The starting design is a 125-residue nanobody aimed at a DUF59 domain-containing protein from Pseudomonadota. Nothing here comes from a binding experiment: every structure and outcome is a prediction.

Target: MVGTETSPFEPQIVEALRTVYDPEIPVSIFEMGLIYDLRIREDGKVKVVMTLTTPSCPVSEEIPGMIRRALLAVDGVTDVAFELVWDPFWKPEYMTEESRLQLGLW

Starting nanobody: EVQLVESGGGLVEAGGSLRLSCVASGLTSRILVMAWFRQVPGQEREFVSHISIILGETYYADSVKGRFTISRDNAKNAMYLQMNELKPDDTAVYYCAAKVWTRRGPSDVEYEHFWGQGTQVTVSS

Folding the sequences together gives this model.
């Protein structure tokens, strides 16, 4: 989980992230736990520290582009930068509990 | 939107083995969970095993744990159930099933369950 209720800018950014999906996964990249950190500047620059489910993920180039488009649509966001990290590697327990149940239960 | 076809059923002596196969076609990229169920006439359909496609997790009913193994081959859109140490109580029609997501709504996702036609497994004593 990234962000808190104390930043007036952050809730809009989080809501935008909830609209971004891998085409084959029915939960957003936010609920998947792929966003490790958000760094939001006063001038509207946003740095997204994130991971993917595997280092060889075939959609690895598409997801950052989708995030960029979603965040640039937020009023006040001027630029988006990405840091793709693999430590720690993503694990299913990084998902919200509801999302994990949706993907794993009959 | 998803069609499931089972094969591999048959007659086998107690203690023997069978391997069931299930091939999926149609909108297979949206399958979240694949499962095996079984049914004896006059009884409710019983869960046997399932595998989460995205999470890679497997689950088994207590009655088959240690004897049955679920696996899949993503390249062939196929799922398998290796059944070892078969007992007469394992006699049933075995069904392949899939949980598929169909639509994202504004705040939720819709799911559907699809079933195969079933394949008979008979274990003689």
């Amino acid at each position: 989980m990234v962000g808190t209720e104390t930043s007036p800018f952050e809730p809009q950014i989080v809501e935008a992230l909830r609209t971004v999906y891998d085409p084959e996964i029915p939960v957003s990249i936010f609920e998947m736990g792929l966003i490790y950190d958000l760094r939001i500047r006063e001038d509207g620059k946003v740095k997204v520290v994130m991971t993917l489910t595997t280092p060889s993920c075939p959609v690895s180039e598409e997801i950052p582009g989708m995030i960029r488009r979603a965040l640039l649509a937020v009023d006040g966001v001027t630029d988006v930068a990405f840091e793709l990290v693999w430590d720690p590697f993503w694990k299913p327990e990084y998902m919200t509990e509801e999302s994990r149940l949706q993907l794993g239960l009959w | 939107e998803v069609q499931l076809v089972e094969s591999g059923g048959g007659l086998v002596e107690a203690g023997g083995s069978l391997r069931l196969s299930c091939v999926a076609s149609g909108l297979t990229s949206r399958i979240l969970v694949m499962a095996w169920f079984r049914q004896v006439p006059g009884q409710e359909r019983e869960f046997v095993s399932h595998i989460s496609i995205i999470l890679g997790e497997t689950y088994y009913a207590d009655s088959v744990k240690g004897r049955f193994t679920i696996s899949r081959d993503n390249a062939k859109n196929a799922m398998y159930l290796q059944m070892n140490e078969l007992k007469p109580d394992d006699t049933a029609v075995y069904y392949c099933a899939a949980k598929v997501w169909t639509r994202r709504g504004p705040s939720d996702v819709e799911y559907e369950h699809f079933w195969g036609q079933g394949t008979q497994v008979t274990v003689s004593s």

Residues are numbered sequentially along each chain, without an antibody scheme. The binder surrounds the target's terminal Trp106 with Val33, Ala35, Phe37, Ala97, Lys99, His113 and Trp115. Its Leu32, Ile54 and Leu55 lie against target Leu103, while its Trp101 and Arg104 meet the target loop running from Tyr21 to Pro26. Each mutant is compared with the parent, the best design so far.

## Position 59

What does Tyr59Asp do in CDR2? The mutant scores level with the parent, which stays. Tyr59 only grazes target Gly104, and the aspartate makes no lasting contact, so the ring seems to contribute little.

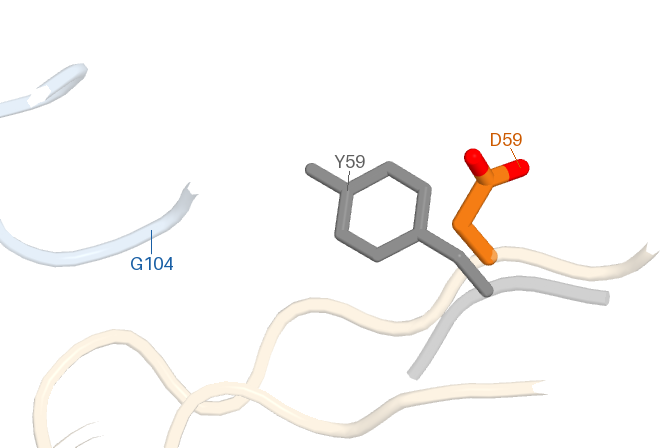
Tyr59Asp near target Gly104, with the old side chain in gray, the new in orange and target residues in blue. Here and below, any dashes link polar atoms that lie close in one sampled model; the description keeps to bonds found in a majority of the models.

## Positions 54, 57 and 111

How do Ile54Leu, Glu57Leu and Tyr111Phe fare together? They score far below the parent and are dropped. In the parent, Ile54 rests on target Ile25 and Leu103, Glu57 forms a salt bridge with target Arg100, and Tyr111 brushes target Gln102. The mutant has no reliable placement. Leucine cannot replace the salt bridge, but any of the three mutations could be responsible.

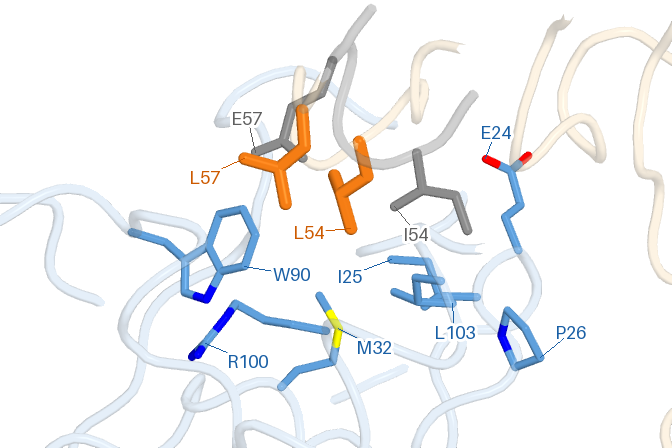
Ile54Leu and Glu57Leu, with target residues including Ile25, Arg100 and Leu103.

## Positions 111 and 113

What about Tyr111Leu with His113Lys in CDR3? This mutant is expected to be a stronger binder and becomes the parent. Leu111 gives up the tyrosine's faint contact with target Gln102, while Lys113 lies against target Trp106 as histidine did. Elsewhere, binder Val33 reaches target Leu105, Ser52 meets target Gly104, and Arg104 adds a hydrogen bond to the backbone of target Pro23. The gain may come from this closer fit, though neither mutation can be credited alone.

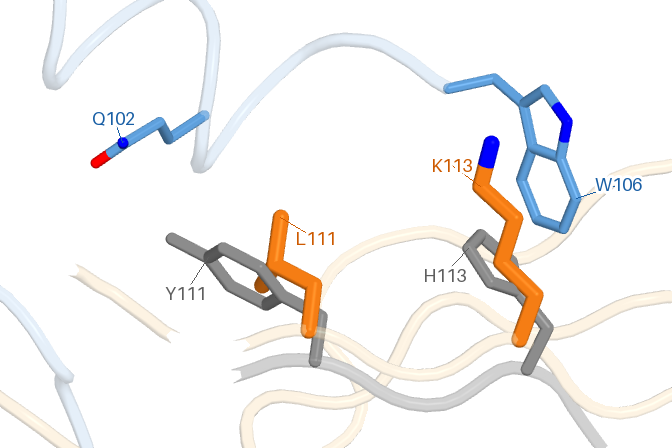
Tyr111Leu and His113Lys beside target Gln102 and Trp106.

## Positions 97, 98 and 106

Where do Ala97Gly, Ala98His and Pro106His lead? The mutant scores below the parent and is set aside. Without its methyl group, binder position 97 hardly reaches target Trp106, and His98 touches that ring as lightly as alanine did. Binder His106 loses proline's slight contacts with target Tyr21 and Glu31. Contacts shift elsewhere too, with binder Val33 leaving target Gly104 and Leu105. Looser packing around the target's tail is one possible cause.

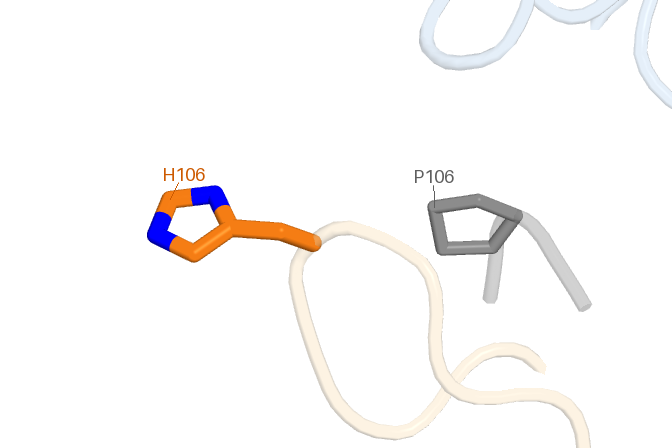
Pro106His, with the old binder laid onto the new pose and no target residue close enough to draw.

## Position 101

What happens with Trp101Glu? It scores far below the parent, which is kept. The tryptophan lies on target Pro26, a favorable pairing of aromatic ring and proline. With glutamate the nanobody sits differently, and the new side chain just skims target Phe30 and Ile35. Losing the broad ring probably matters, and a negative charge may be unwelcome near target Asp22 and Glu24.

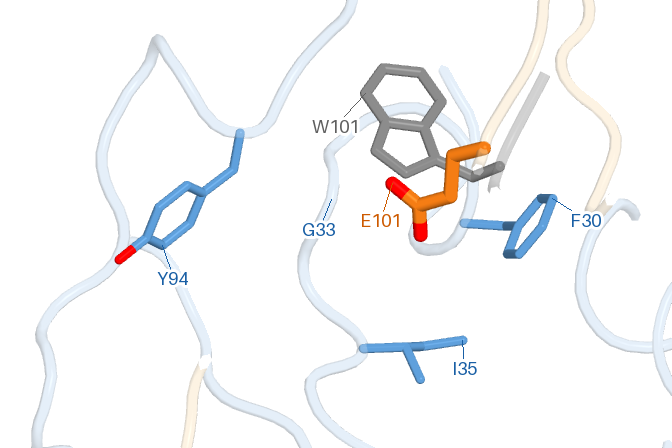
Trp101Glu near target Phe30 and Ile35, with the old binder laid onto the new pose.

## Position 103

And Arg103Leu, further along CDR3? A much weaker binder is predicted, so arginine stays. Arg103 has no persistent target contact in this parent, yet the mutant cannot be placed with confidence. The contacts do not explain this result.

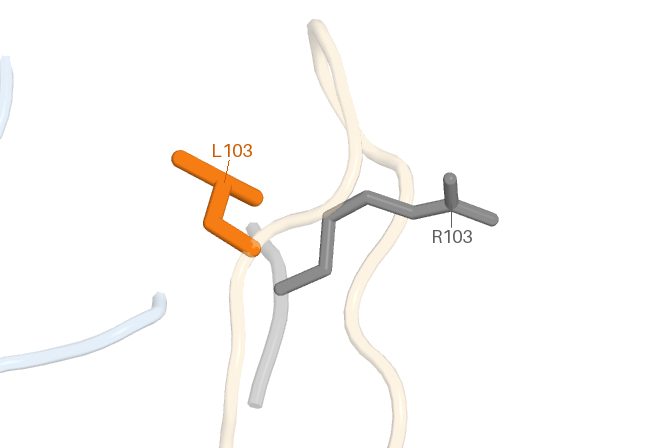
Arg103Leu laid onto the parent's pose, with no target residue close enough to draw.

## Position 29

How does Ser29Asn affect CDR1? The prediction is essentially unchanged, and serine remains. The longer asparagine turns a glancing touch on target Glu24 into fuller contact, without apparent benefit.

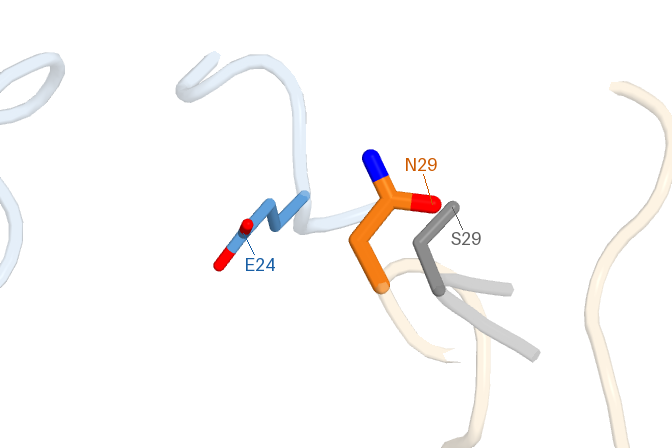
Ser29Asn beside target Glu24.

## Position 104

What follows from Arg104Trp in CDR3? The mutant falls far below the parent and is discarded. Arg104 lies along target Tyr21, Pro23 and Pro26 and hydrogen-bonds to the backbone of target Asp22, Pro23 and Ile25. Tryptophan keeps none of this, although binder Arg103 and Pro106 pick up contacts with target Tyr21. A rigid ring probably cannot imitate a flexible arginine offering several donors to backbone carbonyls.

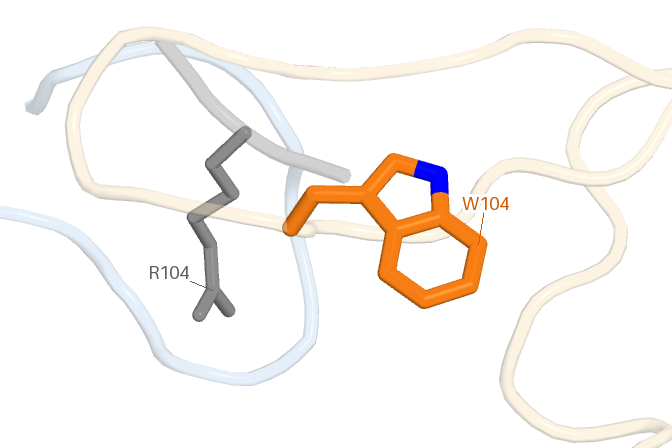
Arg104Trp, with the old binder laid onto the new pose and no target residue close enough to draw.

## Positions 32, 111 and 113

What comes of Leu32Phe, Leu111Tyr and Lys113His? The mutant scores above the parent and replaces it. Phe32 in CDR1 covers target Pro26 and Leu103, as leucine did. Tyr111 packs against and hydrogen-bonds to target Gln102, and His113 stays on target Trp106. Binder Trp101 spreads onto target Tyr21 and Pro23, while Val33 loses target Gly104 and Leu105.

Two of these mutations restore starting residues, so Leu32Phe alone accounts for the advance over the starting design. Its larger ring plausibly fills the hydrophobic patch better.

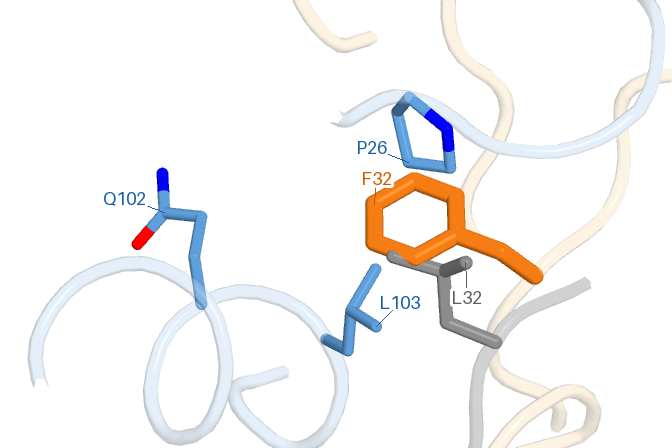
Leu32Phe with target Pro26, Gln102 and Leu103.

## Position 29 again

How does Ser29Asn fare in this parent? It scores about the same and is not adopted. Serine and asparagine both rest against target Glu24, suggesting that either small polar residue serves.

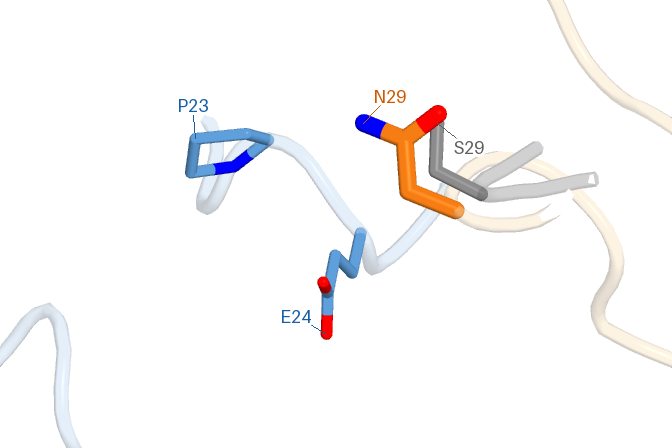
Ser29Asn near target Pro23 and Glu24.

## Positions 103 and 111

What do Arg103Tyr and Tyr111Gln do together? The mutant is expected to be a far weaker binder, and the parent stands. Arg103 by now lies on target Tyr21 and hydrogen-bonds to the backbone of target Thr19, while Tyr111 holds target Gln102. With both replaced, no convincing arrangement emerges. This fits the earlier sensitivity of binder position 103, but does not isolate it.

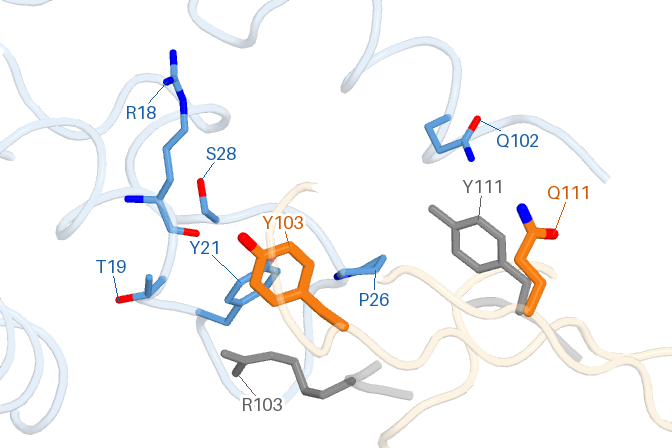
Arg103Tyr and Tyr111Gln laid onto the parent's pose, near target Thr19, Tyr21 and Gln102.

## Position 52

What is the effect of Ser52Ala in CDR2? It scores above the parent and is carried forward. Serine hydrogen-bonds to the backbone of target Leu103, whereas alanine only brushes that residue and target Gly104. The contacts offer no clear reason for the gain, though a hydroxyl is costly to bury and its bond may not repay that cost.

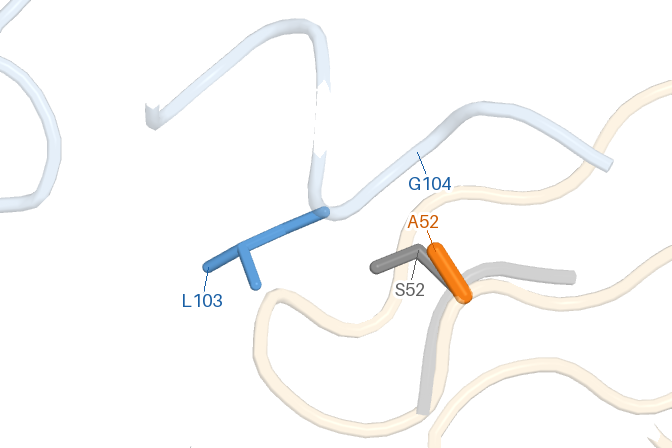
Ser52Ala beside target Leu103 and Gly104.

## Positions 101 and 107

How about Trp101Tyr with Ser107Ile? The pair scores far below the parent and is not kept. Trp101 spans target Tyr21 and Pro23 through Pro26, and the backbone of Ser107 hydrogen-bonds to target Tyr21. The mutant finds no dependable binding position. Tyrosine may cover too little of the loop, or the branched isoleucine may disturb CDR3.

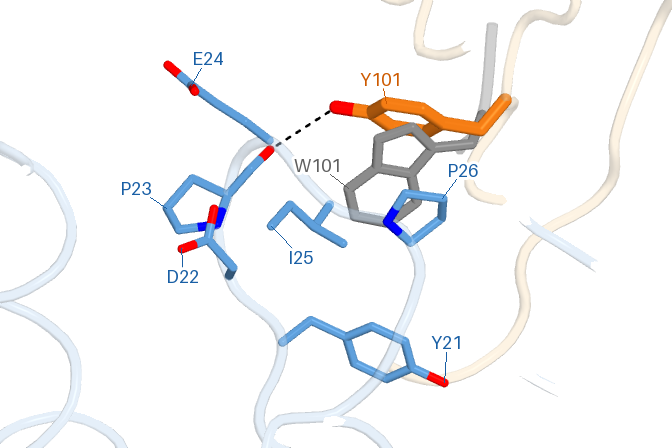
Trp101Tyr with the target loop from Tyr21 to Pro26.

## Positions 33 and 55

What do Val33Ile and Leu55Phe bring? Much weaker binding is predicted, and both are left behind. Binder position 33 moves from target Trp106 to Leu103 and Gly104. Phe55 keeps target Met95 but trades Pro92 and Leu103 for Trp90 and Leu105. Target Trp106 leaves binder Ala35 and Phe37 for Phe47 and His50. The added bulk seems to displace the target's tail, though either mutation could be the cause.

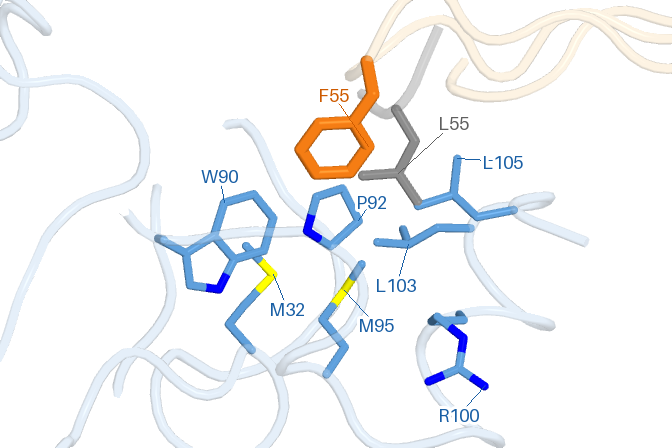
Leu55Phe among target residues including Trp90, Pro92, Met95, Leu103 and Leu105.

## Positions 101 and 107 again

What happens with Trp101Ser and Ser107Gly? This mutant lands far below the parent, which remains. No trustworthy complex is predicted. Serine is too small to cover the target loop as tryptophan does, and glycine may loosen the backbone that bonds to target Tyr21. The mutations are not separated, but every mutant lacking binder Trp101 fares much worse.

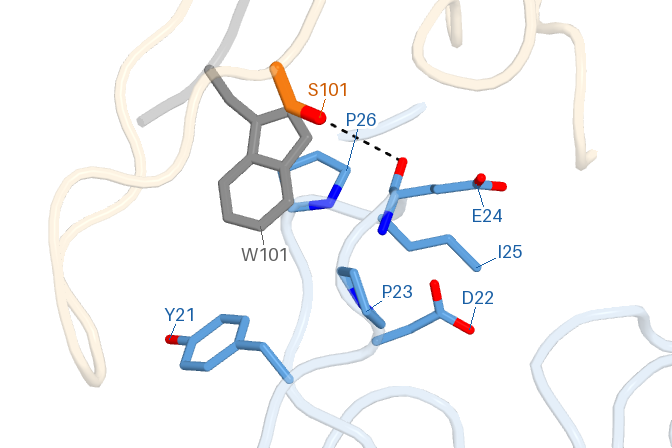
Trp101Ser with the target loop from Tyr21 to Pro26.

## Positions 109 and 111

Where do Val109Ile and Tyr111Phe leave the design? It scores below the parent, so neither is retained. Ile109 still meets target Tyr21, and Phe111 still meets target Gln102. However, binder Ser107 loses its backbone hydrogen bond to target Tyr21, while binder Pro106 gains contact with target Thr19. A small shift of CDR3 may explain the decline.

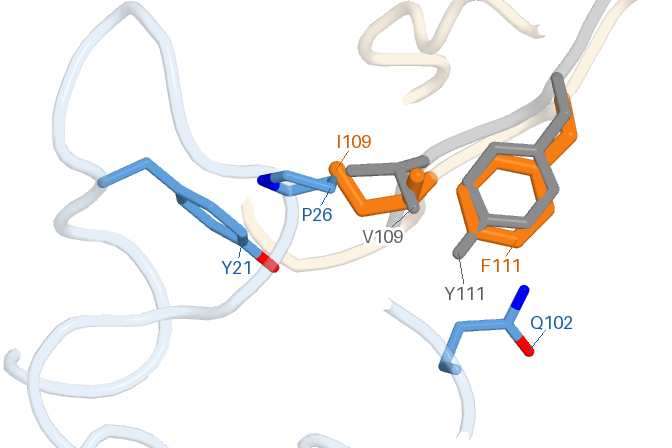
Val109Ile and Tyr111Phe with target Tyr21, Pro26 and Gln102.

## What this target wants

The best design is the starting nanobody with Leu32Phe and Ser52Ala. It scores far above the start, with a confidently predicted interface.

Final nanobody: EVQLVESGGGLVEAGGSLRLSCVASGLTSRIFVMAWFRQVPGQEREFVSHIAIILGETYYADSVKGRFTISRDNAKNAMYLQMNELKPDDTAVYYCAAKVWTRRGPSDVEYEHFWGQGTQVTVSS

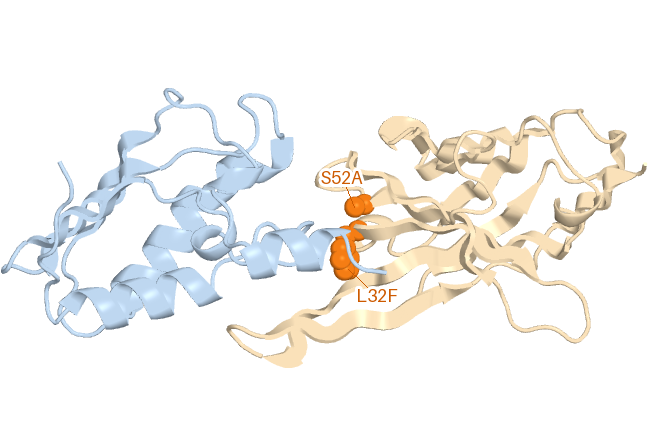
The final complex, with the target in pale blue, the binder in pale orange and side chains that differ from the start as orange spheres.

The predictions favor a snug pocket for target Trp106, built from the binder's small Val33, Ala35 and Ala97, aromatic Phe37, His113 and Trp115, and long Lys99. Around target Leu103 they favor phenylalanine at binder position 32, which also covers target Pro26, alanine at 52, and the aliphatic Ile54 and Leu55.

Along the target's Tyr21 loop, they favor the broad ring of binder Trp101, supported by Ser107 and Val109. Binder Arg103 and Arg104 both appear worth keeping, although Arg104 is not among the final model's contacts. Binder positions 29 and 59 tolerate the substitutions tried.

The predictions argue against replacing binder Trp101, exchanging either arginine for a hydrophobic residue, or enlarging binder positions 33 and 55 together.